User: The target is stage III sporulation protein AH from Eubacteriales.

Target sequence: MWIFSTEPKGKSYEELIDFAASLCNEFMLVRRKKDNASENVKNLLKDLNEFIIEEKEQQSWPGTRIGGYALVYYFKLNDITKEIIKKYSEGLYSWIEPLLLQDLCFLKENREPWIINTAHEKFSFISNCSNDEIDKLTSISGIELEEI

Starting antibody Fv, numbered sequentially along each chain: VH: EVQLQESGPSLVKPSQTLSLTCSVTGDVEILPQWSWIRKFPGNKLEYMGYIKPVPKTDYHPSLKSRISITRDTSKNQHYLQLSSVTTEDTATYYCANHEADYWGEGTLVTVSA VL: DIVLTQSPATLSVTPGDSVSLSCRASQSVYDYLHWYQQKSHESPRLLIKYADNLMSGIPSRFSGSGSGTDFTLSINSVETEDFGMYFCQQYYDQILTFGGGTKLEIK

The two are predicted to dock like this:
């Protein structure tokens, strides 16, 4: 298991999203406050609406547990949605309420987490990965990983 | 579930280094970040800092020059060292996970001559 | 540093009263504000996460509200086991901070 020792930002973030889209078929975002009226969240969900696979009320998601329920969206990850993800943020840890939805995570087959992004803790890690994936990630300028 | 237990001396003299151990048992694989928090007489809480799974730490700026948090993964332990203590460092010391939803029982450390 | 100011410092009540405890942040923390209870001779206990999210196992007489800079912990019909210290904590900044606490005591 590997962690990001610095936040992927700017160009590094964009290249990370491109690489994630080549490996994963879904991503997820969390809405803790259902009455969040942010225009940015409204526009994000409008752009992603046709790519929603599932909406579930959950007490937990990768890296996080709460006592109540949050709304978790599962989206199709493809050449279109990866550009939407880049459009709304310039950094991995910016995926937090109120301006965005929380904790952008990338999922492999059967929703196996690949990137677990606890953005509200400014902490993210990679799971279910091969050495080849790590080698390719570390070739991206500005991506720094440490094994744990 | 996870259990945390602090251990170390209850009395330390001024100018010495306070050294505490946190022993972690249970399902430790899901809590990769460990912290130290202290409670002063008068019920003020201070988040002292935490250690990530790699050898990186974040410390409260007021403590940065004299605090060290380290870990031994083979023993499931993490350690606090606070150098050059004064009587103002008298407090109950807790270990916790980073989000502080799991806490140890706390250990009172008195700094006096 | 984000400073959290809790008021009142002490609140004396009779069991059965309803109370509100205030926490004010020096800058916006959105809803990244948590509430802890600490009874005598016990470790702190997380009551509420994200301003209003009641943790599992915490009685429903506890509730939280607010966002931005002004937050309230409410206890509807205080019970004898509720007396003790209450702390807010911000989780917005990289350096976490606690409020000074409110002591809830029997009148």
């Amino acid at each position: 298991m590997w962690i990001f020792s610095t936040e992927p930002k700017g160009k590094s973030y964009e290249e990370l999203i491109d690489f994630a889209a080549s490996l994963c078929n879904e991503f997820m975002l969390v809405r803790r406050k259902k009455d969040n009226a942010s225009e940015n969240v409204k526009n994000l969900l409008k752009d992603l609406n046709e790519f929603i696979i599932e909406e579930k009320e959950q007490q937990s998601w990768p890296g996080t547990r709460i006592g109540g329920y949050a709304l978790v969206y599962y989206f199709k990850l493809n050449d279109i949605t990866k550009e939407i993800i880049k459009k709304y943020s310039e950094g991995l840890y910016s995926w937090i309420e109120p301006l965005l939805l929380q904790d952008l995570c990338f999922l492999k087959e059967n929703r196996e987490p690949w990137i677990i992004n606890t953005a509200h803790e400014k902490f993210s890690f990679i799971s279910n990965c091969s050495n080849d994936e790590i080698d390719k990630l570390t070739s991206i300028s500005g991506i720094e990983l440490e094994e744990i | 579930e996870v259990q945390l237990q602090e251990s170390g001396p209850s009395l330390v003299k001024p100018s010495q280094t306070l050294s505490l151990t946190c022993s972690v048992t249970g399902d430790v694989e899901i809590l990769p970040q460990w912290s130290w928090i202290r409670k002063f007489p008068g019920n003020k809480l201070e988040y002292m800092g935490y250690i990530k799974p790699v050898p990186k730490t974040d410390y409260h700026p007021s403590l940065k020059s004299r605090i060290s948090i380290t870990r031994d993964t083979s023993k499931n332990q993490h350690y606090l060292q606070l150098s050059s203590v004064t009587t103002e460092d008298t407090a109950t010391y807790y270990c916790a996970n980073h989000e502080a939803d799991y806490w140890g029982e706390g250990t009172l450390v008195t700094v006096s001559a | 540093d984000i400073v959290l100011t809790q008021s009142p410092a002490t609140l004396s009540v009779t069991p059965g009263d309803s109370v509100s405890l205030s926490c004010r942040a020096s800058q916006s923390v959105y809803d990244y504000l948590h509430w802890y209870q600490q009874k005598s001779h016990e470790s702190p206990r997380l009551l509420i996460k994200y301003a209003d999210n009641l943790m599992s196992g915490i009685p429903s007489r506890f509730s939280g509200s607010g966002s931005g800079t002004d937050f309230t912990l409410s206890i509807n019909s205080v019970e004898t086991e509720d007396f003790g210290m209450y702390f807010c904590q911000q989780y917005y900044d990289q350096i976490l901070t606690f409020g000074g606490g409110t002591k809830l005591e029997i009148k």

All structures and binding effects discussed here are computed predictions, not measurements.

What happens with light Y30->R/D31->S?

Advisor: This candidate is predicted to bind far more weakly, with no reliable pose. In the starting design's CDR-L1, light Y30 rests on target E97 and P98, while light D31 forms salt bridges with target R32 and K33. Removing an acid and adding an arginine beside that basic patch is probably unfavorable. The starting design remains the working design.

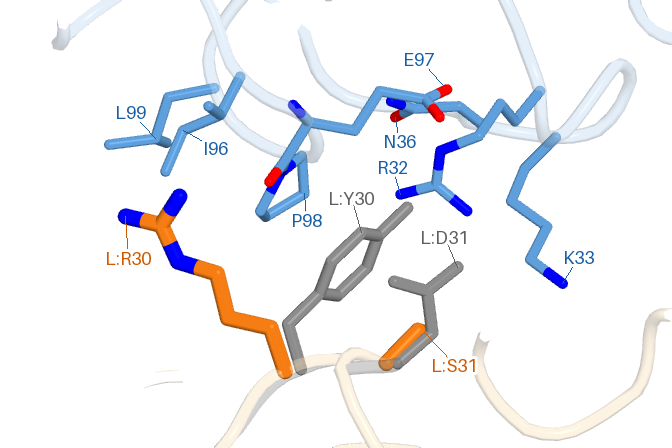
Light Y30->R/D31->S overlaid on the earlier pose near target R32, K33, E97 and P98, with old side chains gray, new ones orange and target residues blue. These views use one predicted model apiece and draw its polar contacts as dashes; the discussion ignores those that don't recur across predictions.

User: How about heavy L31->T/light N53->D?

Advisor: The pair is predicted to bind more tightly and becomes the working design. In CDR-L2, light N53 hydrogen-bonds to the backbone of target G68; aspartate also bonds to the backbone of G67 and packs against I66 and G67. A carboxylate suits exposed backbone NH groups, which may explain the gain. Heavy 31 makes no stable contact either way, and heavy P32 loses its packing on target F123. Neither edit is tested alone.

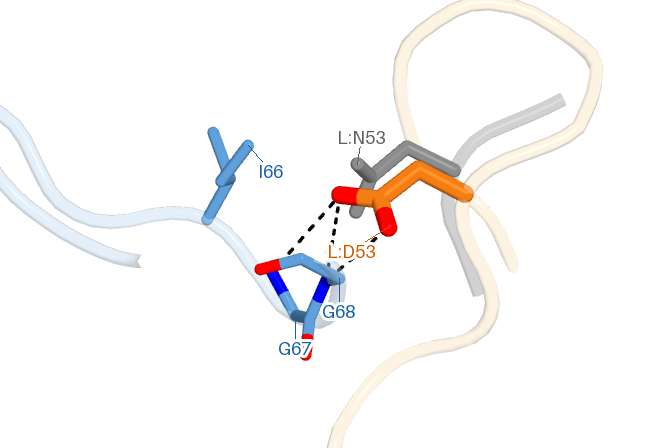
Light N53->D beside target I66, G67 and G68.

User: And light Y50->Q/D52->Y?

Advisor: Predicted binding is much weaker, and no dependable pose emerges. In CDR-L2, light Y50 lies against target R32 and I66, and light D52 pairs with target K33. The candidate gives up both the ring at 50 and the charge at 52, and either could matter.

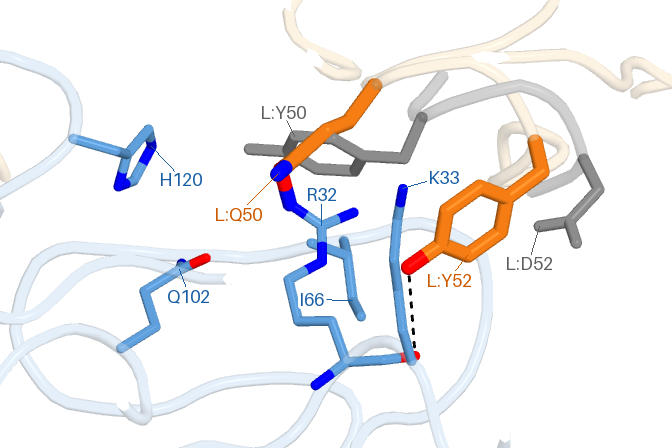
Light Y50->Q/D52->Y near target R32, K33 and I66.

User: What does light Y30->L/Y32->R do?

Advisor: It is predicted to bind far more weakly. Light Y30 normally touches target N36, E97 and P98, and light Y32 hydrogen-bonds to the backbone of E97. This loop may favor aromatic rings, but the new pose is too uncertain to interpret.

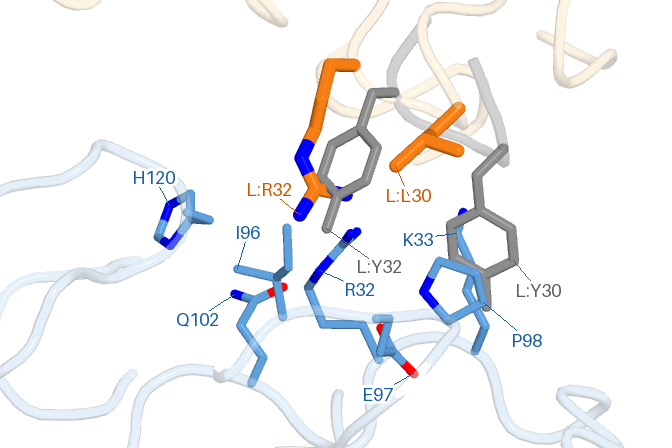
Light Y30->L/Y32->R near target I96, E97 and P98.

User: What about heavy P55->N/light Y92->L?

Advisor: This one is predicted to bind more tightly, so both edits carry forward. Heavy P55 only grazes target E146, and neither new residue holds a contact. The neighboring heavy K56, however, gains a salt bridge with E146. Replacing proline may let CDR-H2 settle differently, though the light edit in CDR-L3 could also contribute.

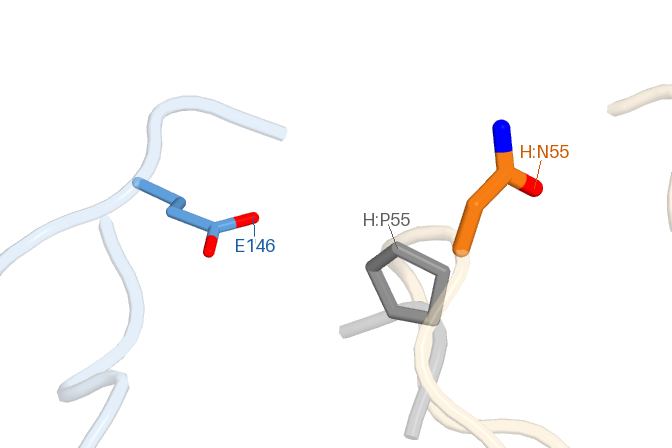
Heavy P55->N near target E146.

User: How does light D31->E/L54->F fare?

Advisor: The candidate is expected to bind much more weakly and has no trustworthy pose. Glutamate keeps the charge that light D31 offers target R32 and K33, so its extra length may spoil the fit. Alternatively, phenylalanine may crowd the spot where light L54 brushes target G67 and G68.

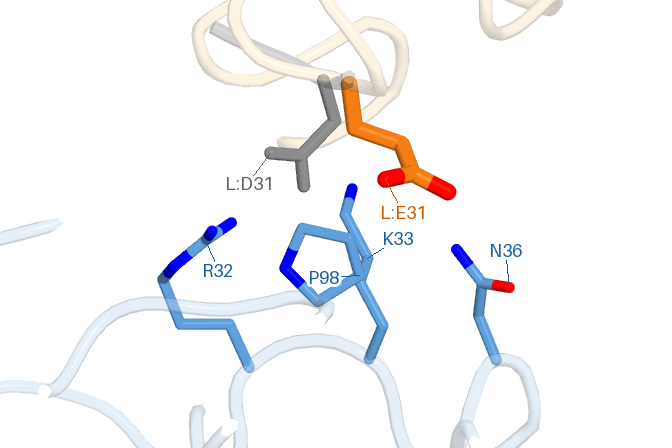
Light D31->E overlaid on the earlier pose near target R32 and K33.

User: And light Y50->N/S56->Q?

Advisor: That is predicted to bind more weakly. Light N50 keeps the backbone hydrogen bond to target K33 but loses tyrosine's packing on R32 and I66 and its hydrogen bond to Q102. Light 56 loses only a faint touch on target G67, so the missing ring is the likelier cause.

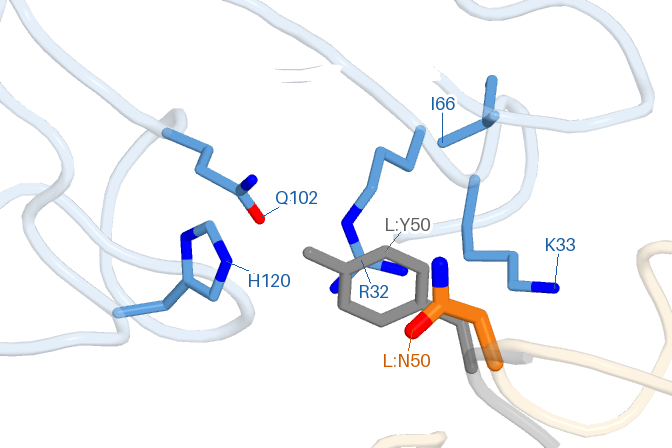
Light Y50->N among target R32, K33, I66 and Q102.

User: What comes of light S56->P/Y91->F?

Advisor: Predicted binding is about the same, and the working design stays. Light P56 packs on target G67, and light F91 in CDR-L3 on target H120, where the old residues make only glancing contact. The closer packing brings no net benefit.

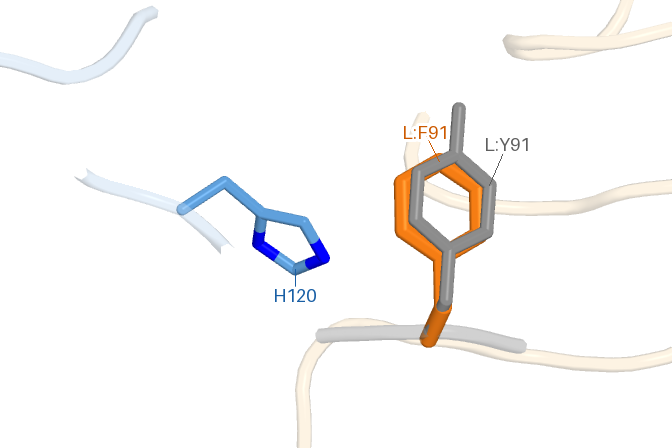
Light Y91->F beside target H120.

User: What about heavy P53->Q/light Y30->F?

Advisor: It is predicted to bind far more weakly, without a credible pose. Heavy P53 in CDR-H2 sits against target F123 and I148, a nonpolar surface that probably suits glutamine poorly. Light 30, which packs on target P98, loses only its hydroxyl, but that cannot be assumed harmless.

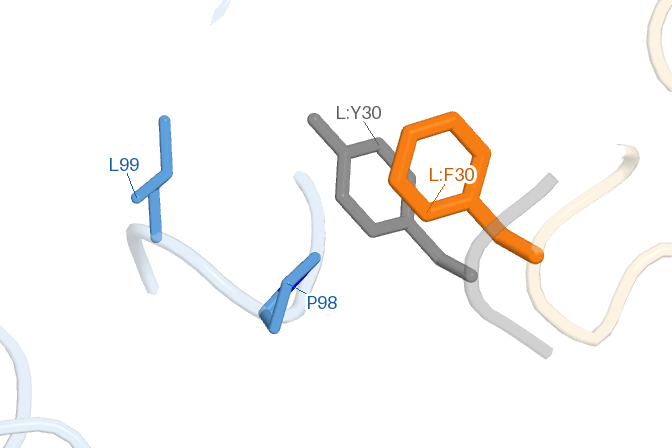
Light Y30->F near target P98 and L99.

User: How about heavy K56->N/light Y30->N?

Advisor: The prediction is that it binds more weakly. Heavy 56 loses its salt bridge with target E146, and light N30 only skims P98. Light Y32 also loses its hydrogen bond to target E97. Heavy-chain contacts shift, leaving target F125 and adding E121, F123 and I3, evidently without compensating.

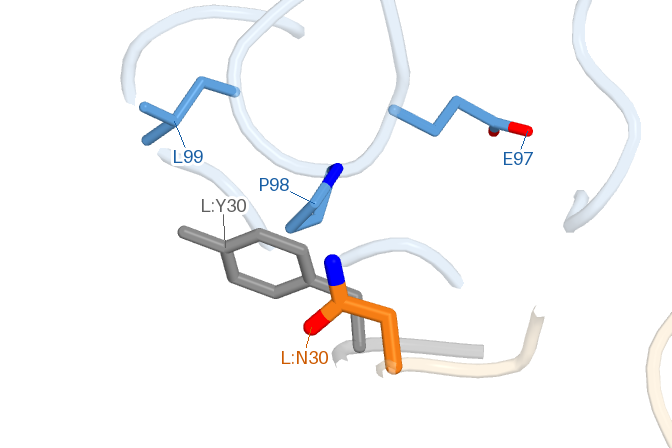
Light Y30->N near target E97 and P98.

User: And light Y30->I/S56->N?

Advisor: This candidate is predicted to bind more weakly. Light I30 still packs on target P98, and light 56 stays peripheral. Yet light Y32 loses its bond to the target E97 backbone, and light Q94 comes off target K122. Tyrosine at 30 may help position its neighbors as well as supplying packing.

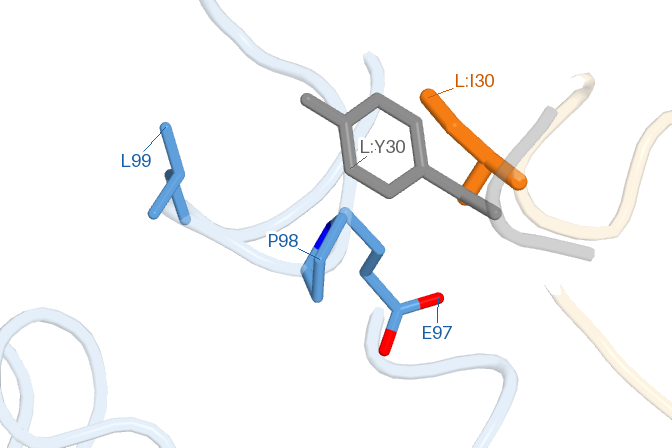
Light Y30->I beside target E97 and P98.

User: What does heavy V28->L/K52->Q give?

Advisor: It gives a candidate predicted to bind more tightly, which becomes the working design. Heavy 28 in CDR-H1 has no lasting contact before or after. Heavy K52 grazes target K122, and glutamine lightly touches I3, K122 and F123. Removing a positive charge near K122 might help, but the contacts do not clearly explain the gain, especially as heavy K56 loses its salt bridge with target E146.

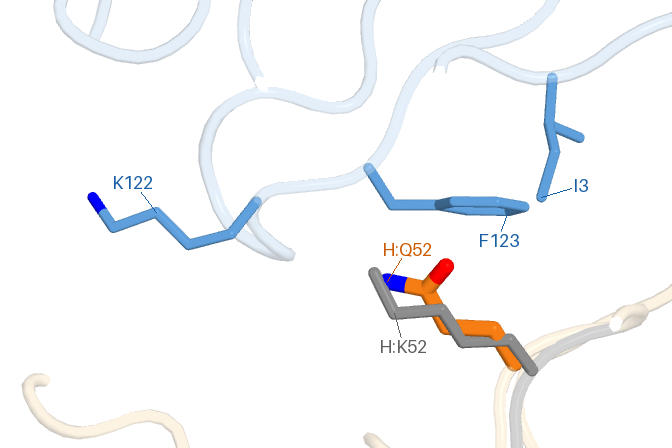
Heavy K52->Q near target I3, K122 and F123.

User: What about light D31->R/D52->I?

Advisor: The pair is predicted to bind much more weakly, and its pose is unresolved. Light D31 pairs with target R32 and K33, and light D52 with K33. Both acids disappear and a positive charge arrives, so attraction plausibly turns into repulsion.

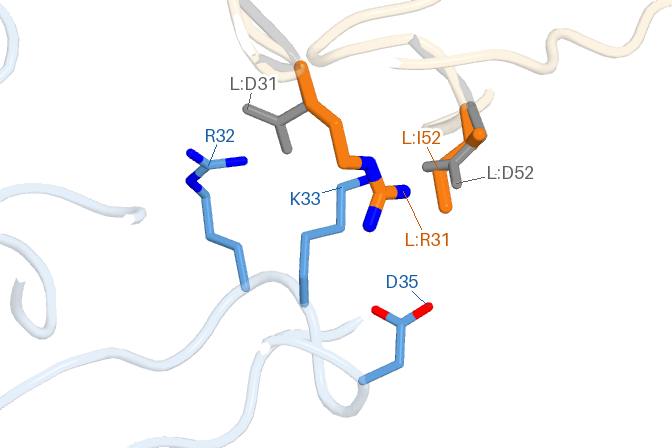
Light D31->R/D52->I overlaid on the earlier pose near target R32, K33 and D35.

User: How does heavy P53->I/light Y30->R do?

Advisor: It is modelled as binding far more weakly. Heavy I53 keeps target I148 but trades F123 for I3, which heavy V54 stops touching, while heavy P32 picks up F123. Light R30 hydrogen-bonds to the target E97 backbone, but tyrosine's packing on E97 and P98 goes, as does light Y32's bond to E97. Either rearrangement could be costly.

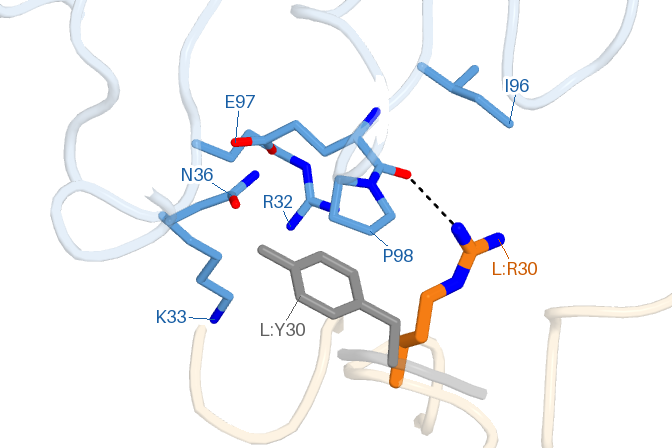
Light Y30->R near target R32, E97 and P98.

User: And heavy P53->K/light Y32->G?

Advisor: This is predicted to bind far more weakly, with no convincing pose. Lysine brings a charge to where heavy P53 meets nonpolar target F123 and I148. Glycine removes the side chain with which light Y32 packs and hydrogen-bonds at target E97. Both are plausible liabilities.

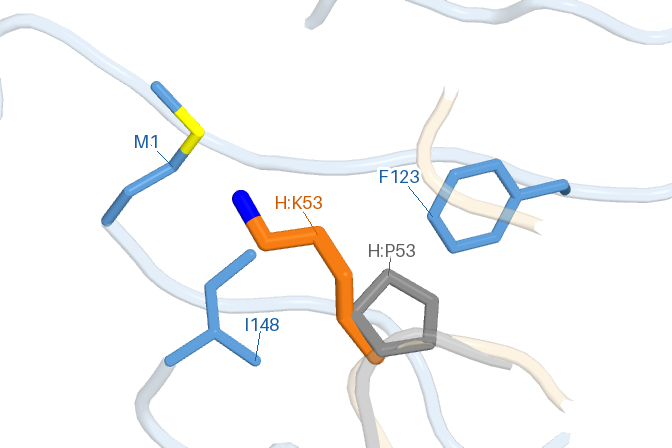
Heavy P53->K overlaid on the earlier pose near target M1, F123 and I148.

User: What happens with heavy H98->R/E99->S?

Advisor: The candidate is predicted to bind more tightly, and both CDR-H3 edits join the working design. Heavy H98 hardly reaches target E121, whereas arginine packs on it and hydrogen-bonds to its backbone. Serine gives up heavy E99's hydrogen bond to target H120 and its packing on E121, but removes a negative charge close to that glutamate. Better charge matching is a reasonable explanation. Heavy I30 also moves from target F125 to M1, and heavy T31 gains M1 and F123.

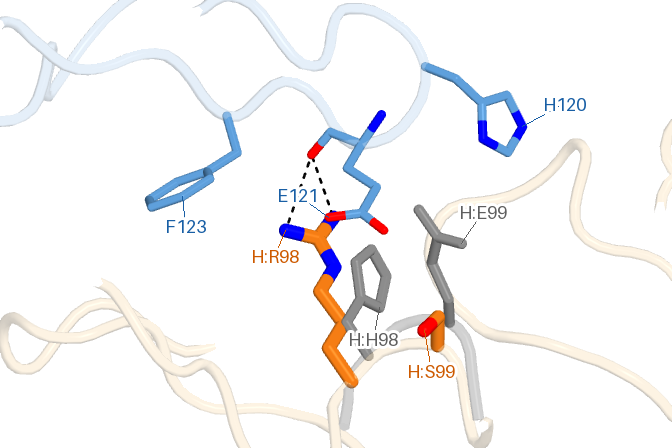
Heavy H98->R/E99->S near target H120, E121 and F123.

User: What about heavy Q33->I/light Q94->D?

Advisor: It is predicted to bind much more weakly. Heavy I33 still packs on target F123 but cannot make glutamine's hydrogen bond to E121. Light D94 gains a salt bridge with target K122, yet loses the bond to the H120 backbone and the packing on E121. CDR-H1 also lets go of target M1 and F125. The glutamines' hydrogen bonds seem worth more than the new ion pair.

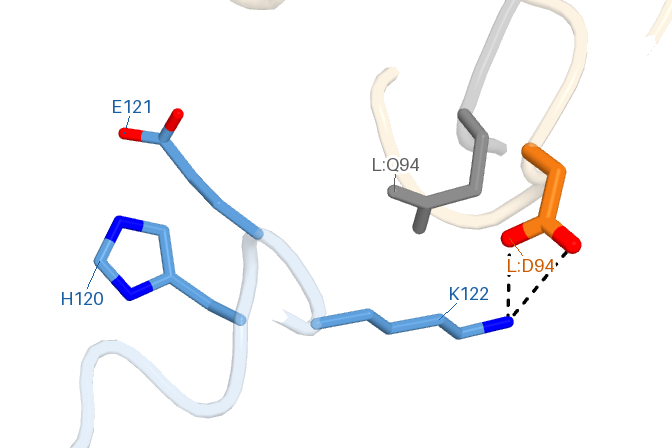
Light Q94->D beside target H120, E121 and K122.

User: Which design is best overall, and what does this target want?

Advisor: The best is the working design, carrying heavy V28->L/L31->T/K52->Q/P55->N/H98->R/E99->S and light N53->D/Y92->L. It is predicted to bind far more tightly than the starting design, with a confidently modelled interface.

Final sequence: VH: EVQLQESGPSLVKPSQTLSLTCSVTGDLEITPQWSWIRKFPGNKLEYMGYIQPVNKTDYHPSLKSRISITRDTSKNQHYLQLSSVTTEDTATYYCANRSADYWGEGTLVTVSA VL: DIVLTQSPATLSVTPGDSVSLSCRASQSVYDYLHWYQQKSHESPRLLIKYADDLMSGIPSRFSGSGSGTDFTLSINSVETEDFGMYFCQQYLDQILTFGGGTKLEIK

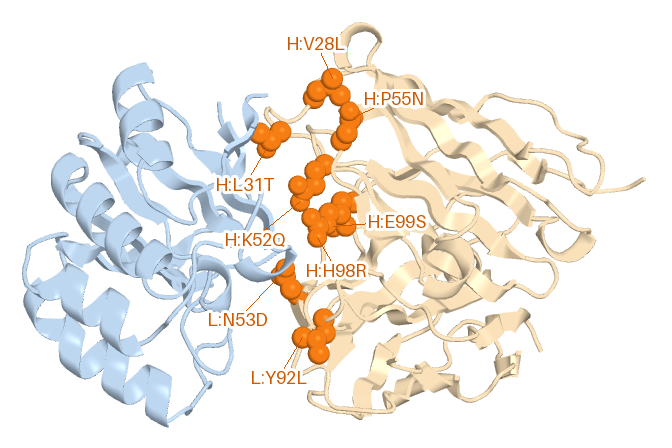
The final complex, with the target pale blue, the binder pale orange and side chains that differ from the start as orange spheres.

Since edits come in pairs, individual preferences are inferences. The predictions favor aspartates at light 31 and 52 facing target R32 and K33, and at light 53 facing the G67 and G68 backbone. They favor tyrosines at light 30 and 32 along target I96 to P98, and at light 50 against R32 and I66.

Around target H120 and E121, they favor hydrogen-bonding side chains, namely heavy Q33, heavy R98 and light Q94, with an aromatic ring at light 91 and neutral serine at heavy 99. The nonpolar surface of target M1, I3, F123, F125 and I148 is covered by heavy I30, T31, Q52 and P53, with proline preferred at 53 over every replacement tried.

The predictions argue against positive charge facing target R32 and K33, an acid crowding E121, replacing the tyrosines at light 30, 32 and 50, and trading the glutamines' hydrogen bonds for a salt bridge.